The target was a DUF768 domain-containing protein from the Rhizobium/Agrobacterium group.

Target sequence: MTSIYDRPIDTTSDASLLDAFTEACAQHGISPDGDDGCDLATILNRAFDRGITSKDALIALVLNLVTE

Starting nanobody, numbered sequentially rather than by an antibody scheme: EVQLLESGGGEVQPGGSLRLSCAASGFTFDSFRESWYRQAPGKQREWVSYILLSTGTSYAESVKGRFTISRDNAKNTLYLQMSSLRAEDTAVYYCAKKVLFDDPGGELRVAPVWGQGTLVTVKP

Modelled complex:
């Protein structure tokens, strides 16, 4: 299972994306390293591979996926 | 294209049980949260339960202990096992998923997909 922490493009400059991912998980009772957290990260990695590389766009995607 | 089809509704006596199914077609790994909703006559649609892709589940207080959500990934089918049914459970039940779409404008976005609904009637 690929996590957001394993993205090879920029692991050091995306602290705000990592923070937003972690906060979204916490607000919904999801462990970022658990099975559901890894699934969410996999969806984000697929979005990144499809060309959604903007940090703001990825944050918006995370928030949309975890809410109603 | 993702399509959802509910089945398993029908008439049941109070205290009875039913199992609803939601078969998805055209589905891939582009959904994280799958849900059941219901709408009773004259009322607004209300959330019943959700399941996350792996393990997380949650239930509305009115159905806790009586309803169980589950999923069979091999069949791409979402379930709602209902037991100890009551008259207030009478409603049209809908499944819903949030799905990633490629917008023609070039943006990937998330939008809900809904099934057509299946009627559950709990008779006196």
């Amino acid at each position: 299972m690929t996590s957001i922490y394993d993205r090879p493009i920029d692991t050091t400059s995306d602290a705000s994306l990592l923070d937003a991912f972690t906060e979204a998980c916490a607000q919904h009772g999801i462990s970022p390293d658990g099975d559901d957290g890894c699934d969410l990260a996999t969806i984000l990695n697929r979005a990144f591979d499809r060309g959604i590389t903007s940090k703001d766009a990825l944050i918006a995607l995370v928030l949309n996926l975890v809410t109603e | 294209e993702v399509q959802l089809l509910e089945s398993g509704g029908g008439e049941v006596q109070p205290g009875g049980s039913l199992r609803l199914s939601c078969a998805a077609s055209g589905f891939t790994f582009d959904s994280f949260r799958e849900s059941w909703y219901r709408q009773a006559p004259g009322k607004q649609r209300e959330w019943v339960s959700y399941i996350l892709l792996s393990t997380g589940t949650s239930y509305a207080e009115s159905v806790k202990g009586r309803f169980t959500i589950s999923r069979d990934n091999a069949k791409n089918t979402l379930y709602l096992q209902m037991s100890s049914l009551r008259a207030e459970d009478t409603a049209v039940y809908y499944c819903a998923k949030k799905v990633l779409f490629d917008d023609p404008g070039g943006e990937l976005r998330v939008a809900p997909v809904w099934g057509q609904g299946t009627l559950v009637t709990v008779k006196p």

Every structure and outcome reported here was a computational prediction, not a laboratory measurement.

## Mutant 1: Leu53→Gly

The Leu53→Gly change in CDR2 seemed to help predicted binding greatly. Leucine had rested against target Asp39, whereas glycine only grazed Asp36 and Asp39. Contacts shifted elsewhere too: binder Phe32 exchanged target Leu65 for Asp39, binder Arg33 gained a backbone hydrogen bond with Leu65, and binder Leu52 left target Ile30 and Asp36. Removing a bulky hydrophobic group from this acidic surface may have let the loops settle more favorably. The mutant became the baseline.

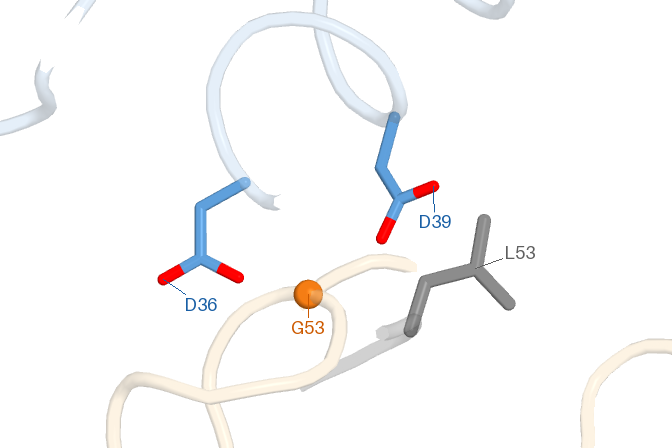
Leu53→Gly beside target Asp36 and Asp39, with the old side chain in gray, the new residue in orange and the target residues in blue. Here and below, any dashes link polar atoms that lie close in one sampled model; the description keeps to bonds found in a majority of the models.

## Mutant 2: Gly56→Lys + Val110→Leu

Introducing Gly56→Lys + Val110→Leu produced no appreciable shift in predicted binding. In CDR2, lysine kept glycine's backbone hydrogen bond to target Asp36, an interaction that needs no particular side chain. In CDR3, leucine lay against target Asn64 and Leu65, just as valine had. With both positions keeping their partners and no net benefit, neither mutation was retained.

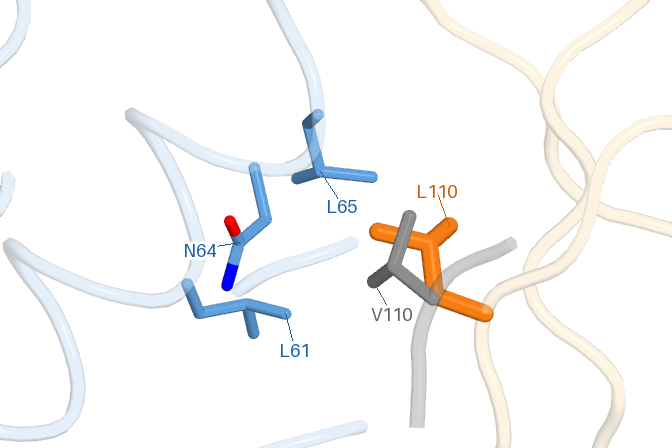
Val110→Leu with target Leu61, Asn64 and Leu65.

## Mutant 3: Phe32→Leu

The predicted affinity of the Phe32→Leu mutant, set against the baseline, came out behind. The aromatic ring in CDR1 had spanned target Ile30, Asp36, Asp39, Leu40, Ile43 and Val66, while leucine reached only Ile43, Leu65 and Val66. Hydrophobicity alone was apparently insufficient, since the smaller, branched side chain left part of the patch uncovered. Phenylalanine stayed.

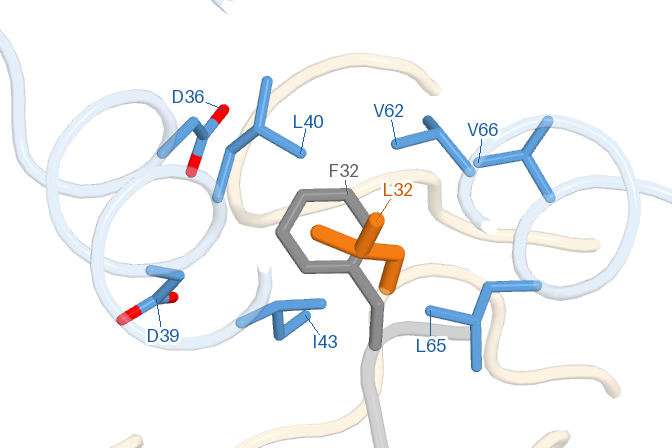
Phe32→Leu among target residues including Leu40, Ile43, Leu65 and Val66.

## Mutant 4: Leu52→Val

The Leu52→Val change appeared to hurt modelled binding severely. This CDR2 leucine had touched target Val66, but the mutant could not be placed reliably on the target, so its contacts were unknown. Valine is shorter and branches closer to the backbone, which might have cost it reach or altered the loop. The modest original contact did not by itself explain so large an effect, and leucine was kept.

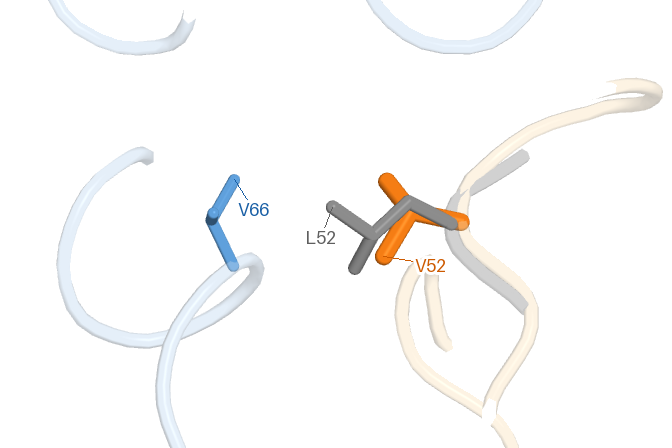
Leu52→Val near target Val66, with the mutant superimposed on the baseline pose.

## Mutant 5: Phe32→Gly + Arg33→Ser

Introducing Phe32→Gly + Arg33→Ser brought a steep decline in predicted binding. In the baseline, Phe32 covered the patch around target Leu40 and Ile43, while Arg33 hydrogen-bonded to the backbone of target Leu65 and Val66 and extended along Thr67 and Glu68. No dependable pose emerged without these large CDR1 side chains. Their separate contributions could not be resolved, and the pair was discarded.

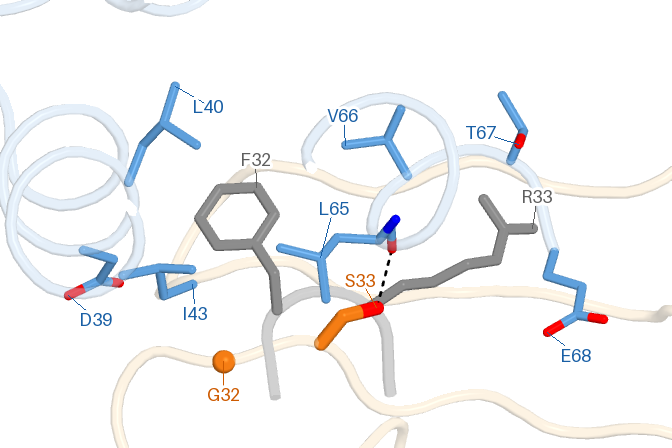
Phe32→Gly + Arg33→Ser with target Asp39, Leu40, Ile43 and Leu65 through Glu68.

## Mutant 6: Asp30→Trp

In computed affinity, the Asp30→Trp mutant fell behind the baseline. The CDR1 aspartate had contacted target Ile43 and formed a salt bridge with Arg46. Tryptophan touched both and added Thr42, but could not pair with the charge. Although binder Asp102 picked up a bridge to Arg46, binder Phe32 lost target Leu40, and binder Arg33 and Ser54 lost hydrogen bonds. The large indole may have disturbed its neighbors, and it was not adopted.

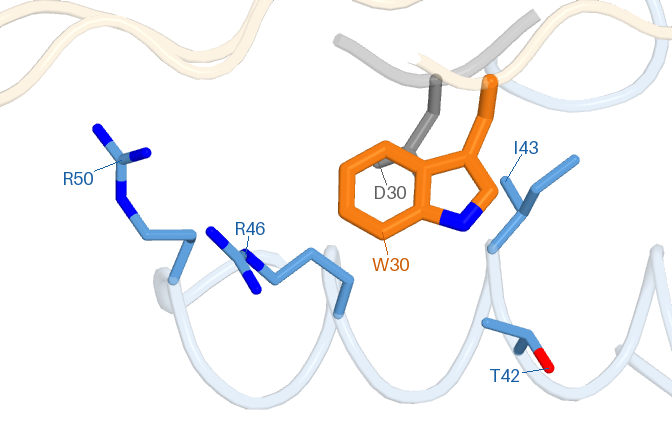
Asp30→Trp beside target Thr42, Ile43, Arg46 and Arg50.

## Mutant 7: Ser54→Arg

The Ser54→Arg change was predicted to help binding. Serine had hydrogen-bonded to target Asp39 and, through backbone bonding, to Asp36. Arginine preserved the bond to Asp36, lay against target Asp35 and formed salt bridges with Asp35 and Asp39. A long, positive side chain plausibly suited this cluster of carboxylates, even though binder Gly56 lost its own bond to Asp36. Arg54 joined Gly53 in the baseline.

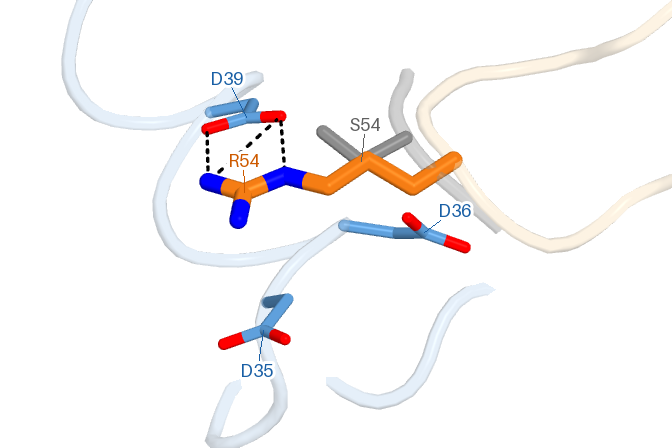
Ser54→Arg facing target Asp35, Asp36 and Asp39.

## Mutant 8: Arg54→Asn

With Arg54→Asn came a decline in modelled binding. Asparagine retained the backbone bond to target Asp36 and hydrogen-bonded to Asp39, much as serine had, but the salt bridges to Asp35 and Asp39 disappeared. That both neutral polar residues trailed arginine suggested that its charge, its reach or both mattered here. Arginine remained.

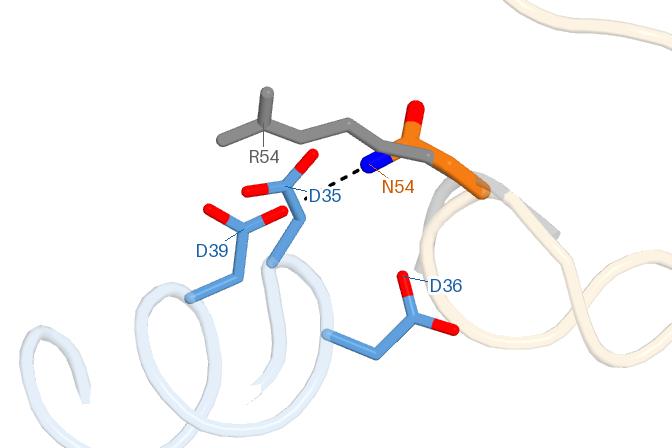
Arg54→Asn facing target Asp35, Asp36 and Asp39.

## Mutant 9: Phe32→Pro + Thr55→Gly

The expected affinity of the Phe32→Pro + Thr55→Gly mutant came out far behind that of the baseline. The mutations removed both the ring that covered the target's hydrophobic patch and the hydroxyl available to target Asp36, and no trustworthy complex was obtained. Proline might also have strained CDR1 while glycine loosened CDR2. Neither could be blamed alone, and both were dropped.

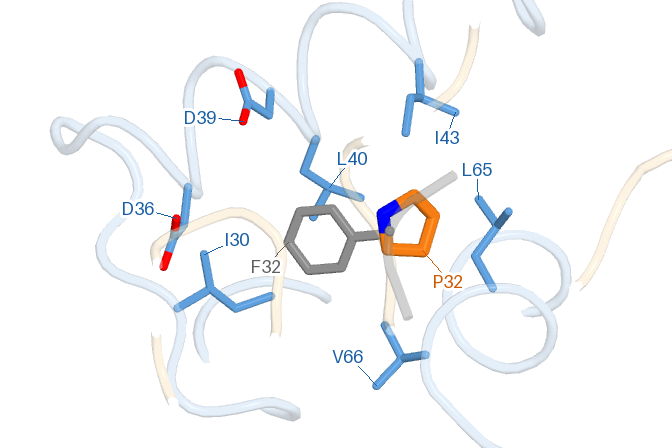
Phe32→Pro superimposed on the baseline pose, near target residues including Ile30, Leu40, Ile43 and Val66.

## Mutant 10: Asp30→Leu + Val110→Lys

The Asp30→Leu + Val110→Lys change seemed to do great harm to predicted binding. Leucine touched target Thr42 and Ile43 but gave up aspartate's salt bridge to Arg46. Lysine only brushed target Asn64, where valine had sat against both Asn64 and Leu65. The bridge from binder Asp102 to target Arg50 also vanished. Lost charge pairing and poorer nonpolar packing may have compounded each other, and the baseline stood.

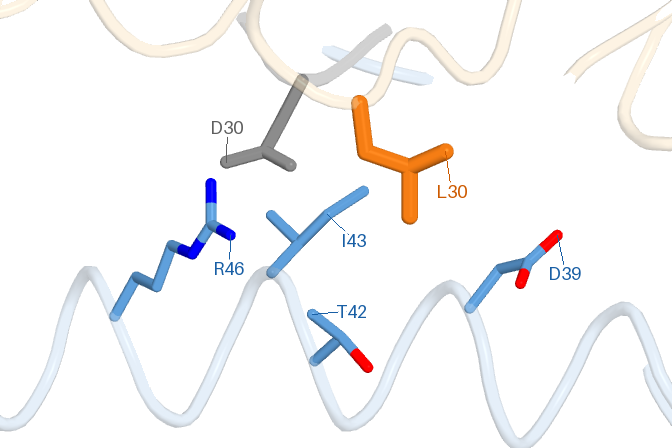
Asp30→Leu with target Asp39, Thr42, Ile43 and Arg46.

## Mutant 11: Gly106→Glu

Introducing Gly106→Glu left computed binding essentially unchanged. This CDR3 glycine had no persistent contact with the target. Glutamate gained a backbone hydrogen bond to target Arg50, and binder Asp102 acquired a salt bridge with target Arg46. These additions brought no evident advantage, perhaps because exposed polar contacts compete with water, and the mutation was not carried forward.

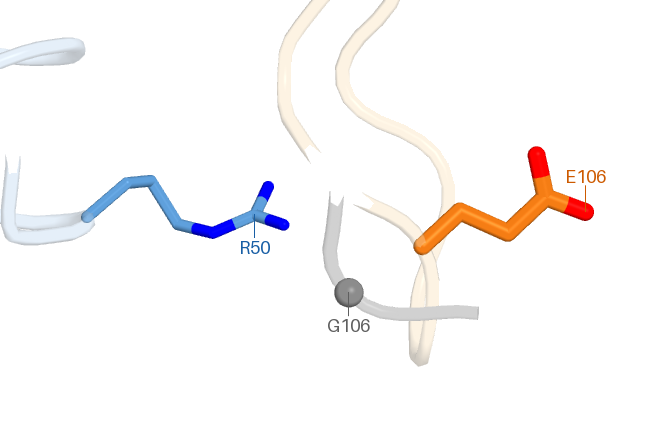
Gly106→Glu near target Arg50.

## Mutant 12: Arg54→His + Thr55→Asp

Set against the baseline, the Arg54→His + Thr55→Asp mutant lagged far behind in predicted affinity. Histidine kept only the backbone bond to target Asp36, forfeiting arginine's bridges to Asp35 and Asp39. The new aspartate lost threonine's hydrogen bonds to Asp36 and found no stable partner. Together the mutations made CDR2 more negative opposite an acidic surface, so repulsion was a likely contributor. The pair was rejected.

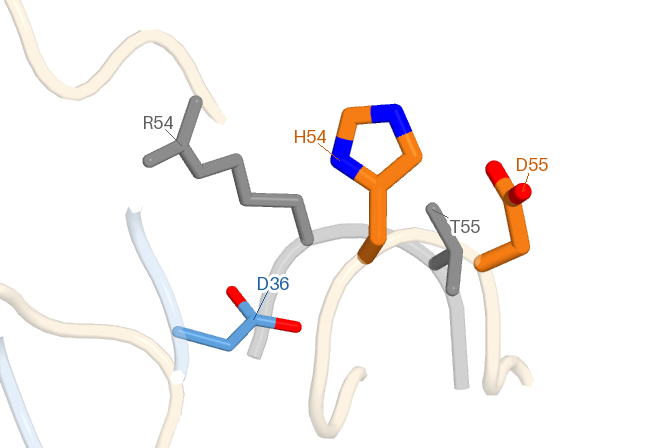
Arg54→His + Thr55→Asp near target Asp36, with the baseline binder superimposed on the mutant pose.

## Mutant 13: Phe32→Leu + Gly56→Ser

The Phe32→Leu + Gly56→Ser change appeared to weaken modelled binding. Leucine again contacted target Ile43, Leu65 and Val66 while missing Ile30, Asp36 and Leu40. Serine made no lasting contact where glycine had grazed target Asp36. Because Phe32→Leu alone had been unfavorable on an earlier baseline, the missing ring probably sufficed to explain this result. Neither mutation was kept.

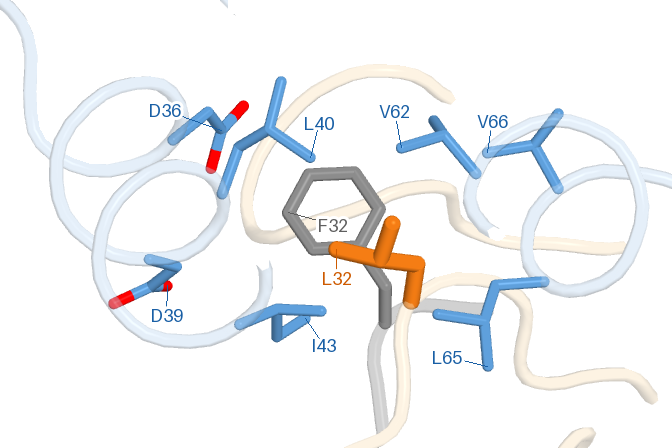
Phe32→Leu with target residues including Asp36, Leu40, Ile43 and Val66.

## Mutant 14: Gly56→Lys + Leu100→Met

Introducing Gly56→Lys + Leu100→Met gave an improvement in predicted binding. In CDR3, leucine had only skimmed target Ile43, Leu61 and Leu65, whereas the longer, more flexible methionine settled against Ile43 and Leu61. Lysine restored the backbone bond from position 56 to target Asp36, and binder Lys98 gained a hydrogen bond to target Asn64. Closer hydrophobic packing was a plausible cause, but neither mutation was tested alone. Both entered the baseline.

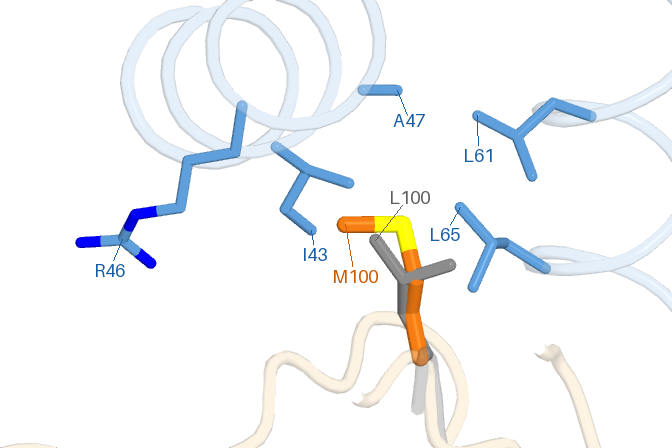
Leu100→Met among target Ile43, Arg46, Ala47, Leu61 and Leu65.

## Mutant 15: Thr55→Val

The computed affinity of the Thr55→Val mutant came out below that of the new baseline. Threonine had both hydrogen-bonded to and rested on target Asp36, which valine scarcely reached. Binder Phe32 and Asn73 also lost their contacts with target Asp39. Since valine closely matches threonine in shape but has a methyl in place of the hydroxyl, the comparison pointed to a role for that polar group. Threonine was retained.

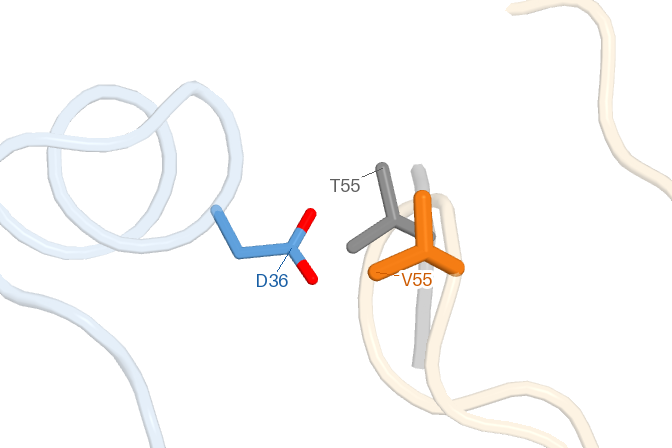
Thr55→Val beside target Asp36.

## Mutant 16: Glu107→Arg

The Glu107→Arg change seemed to make no real difference to predicted binding. Neither residue engaged the target consistently from this CDR3 position, which probably explained why a charge reversal was tolerated. Contacts from binder Asn73 to target Asp39 and from binder Leu108 to target Arg50 lapsed without apparent cost. The baseline was unchanged.

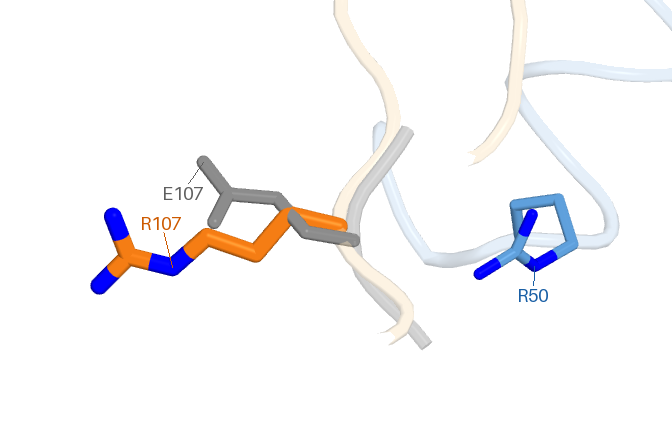
Glu107→Arg near target Arg50.

## Mutant 17: Ser35→Ile

Introducing Ser35→Ile into the binder's CDR1 led to a decline in expected binding. Neither serine nor isoleucine held a contact with the target, so the effect was presumably indirect. Binder Arg33 lost its backbone bond with target Leu65, and both Arg33 and framework Tyr37 ceased to pack against target Glu68. The bulkier residue may have displaced these neighbors, and serine was kept.

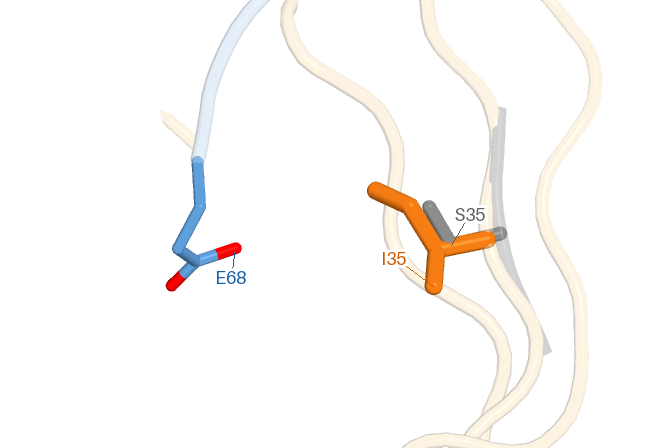
Ser35→Ile near target Glu68.

## Mutant 18: Asp102→Ile

In modelled affinity, the Asp102→Ile mutant came out about even with the baseline. The CDR3 aspartate had formed a salt bridge with target Arg50, and isoleucine leaned against that arginine instead, while binder Leu108 lost touch with target Ile52. Nonpolar contact may have compensated for the charge pair, or the bridge may have contributed little. The mutation was not adopted.

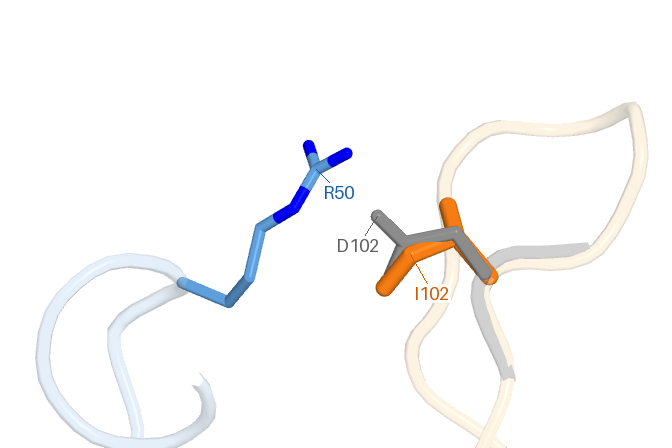
Asp102→Ile beside target Arg50.

## Mutant 19: Arg33→Ser + Leu108→Asp

The Arg33→Ser + Leu108→Asp change was predicted to hurt binding badly. Serine still engaged target Leu65 and Val66 but lacked arginine's reach to Thr67 and Glu68. Aspartate formed a salt bridge with target Arg50 and still touched Ile52, but lost leucine's packing against Ala47 and Arg50. Binder Ser35 and Tyr50 found new contacts with target Glu68, while binder Thr55 lost some with target Asp36. The gains apparently could not replace the lost packing, although neither mutation was isolated. Both were discarded.

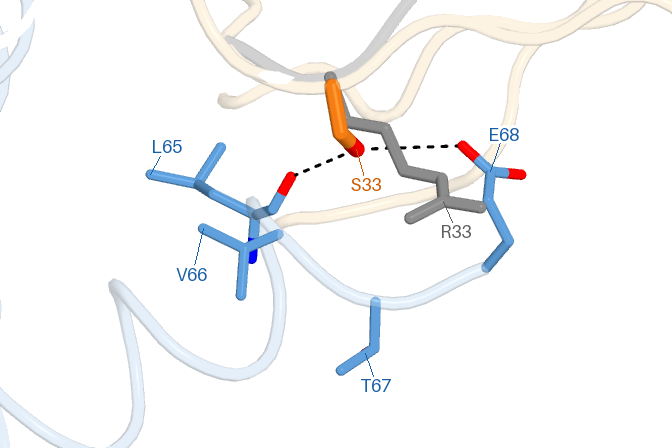
Arg33→Ser alongside target Leu65, Val66, Thr67 and Glu68.

## The final design and the target's preferences

The best design was mutant 14, which carried Leu53→Gly + Ser54→Arg + Gly56→Lys + Leu100→Met. It was predicted to bind far better than the starting nanobody, and its interface was modelled with confidence.

Final sequence: EVQLLESGGGEVQPGGSLRLSCAASGFTFDSFRESWYRQAPGKQREWVSYILGRTKTSYAESVKGRFTISRDNAKNTLYLQMSSLRAEDTAVYYCAKKVMFDDPGGELRVAPVWGQGTLVTVKP

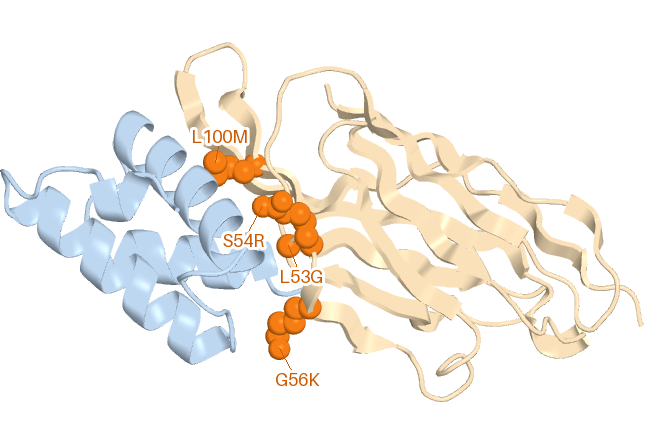
The final complex, with the target in pale blue, the binder in pale orange and the side chains that differ from the start as orange spheres.

Opposite the target's acidic Asp35, Asp36 and Asp39, the predictions favored a CDR2 with glycine rather than leucine at position 53, a long positive side chain at 54 and a hydroxyl at 55. Against the target's hydrophobic surface, they favored an aromatic ring at binder position 32, covering Ile30, Leu40, Ile43 and Val66, and leucine over valine at binder position 52. Binder Met100, Leu108 and Val110 extended this nonpolar contact, although their apparent value, like that of Lys56, rested on paired mutations. Around this core, the preferred design matched binder Asp30 with target Arg46 and held the target's C-terminal residues through binder Arg33, Tyr37 and Lys98.

The predictions disfavored smaller side chains at binder positions 32 and 52, added bulk at 30 and 35, and loss of the charge at 54 or the hydroxyl at 55. Combinations that placed an acid at 55 or a charge at 108 or 110 also fared poorly. Positions 102, 106 and 107 tolerated the substitutions tried, making them the likeliest places to vary the binder without cost to predicted affinity.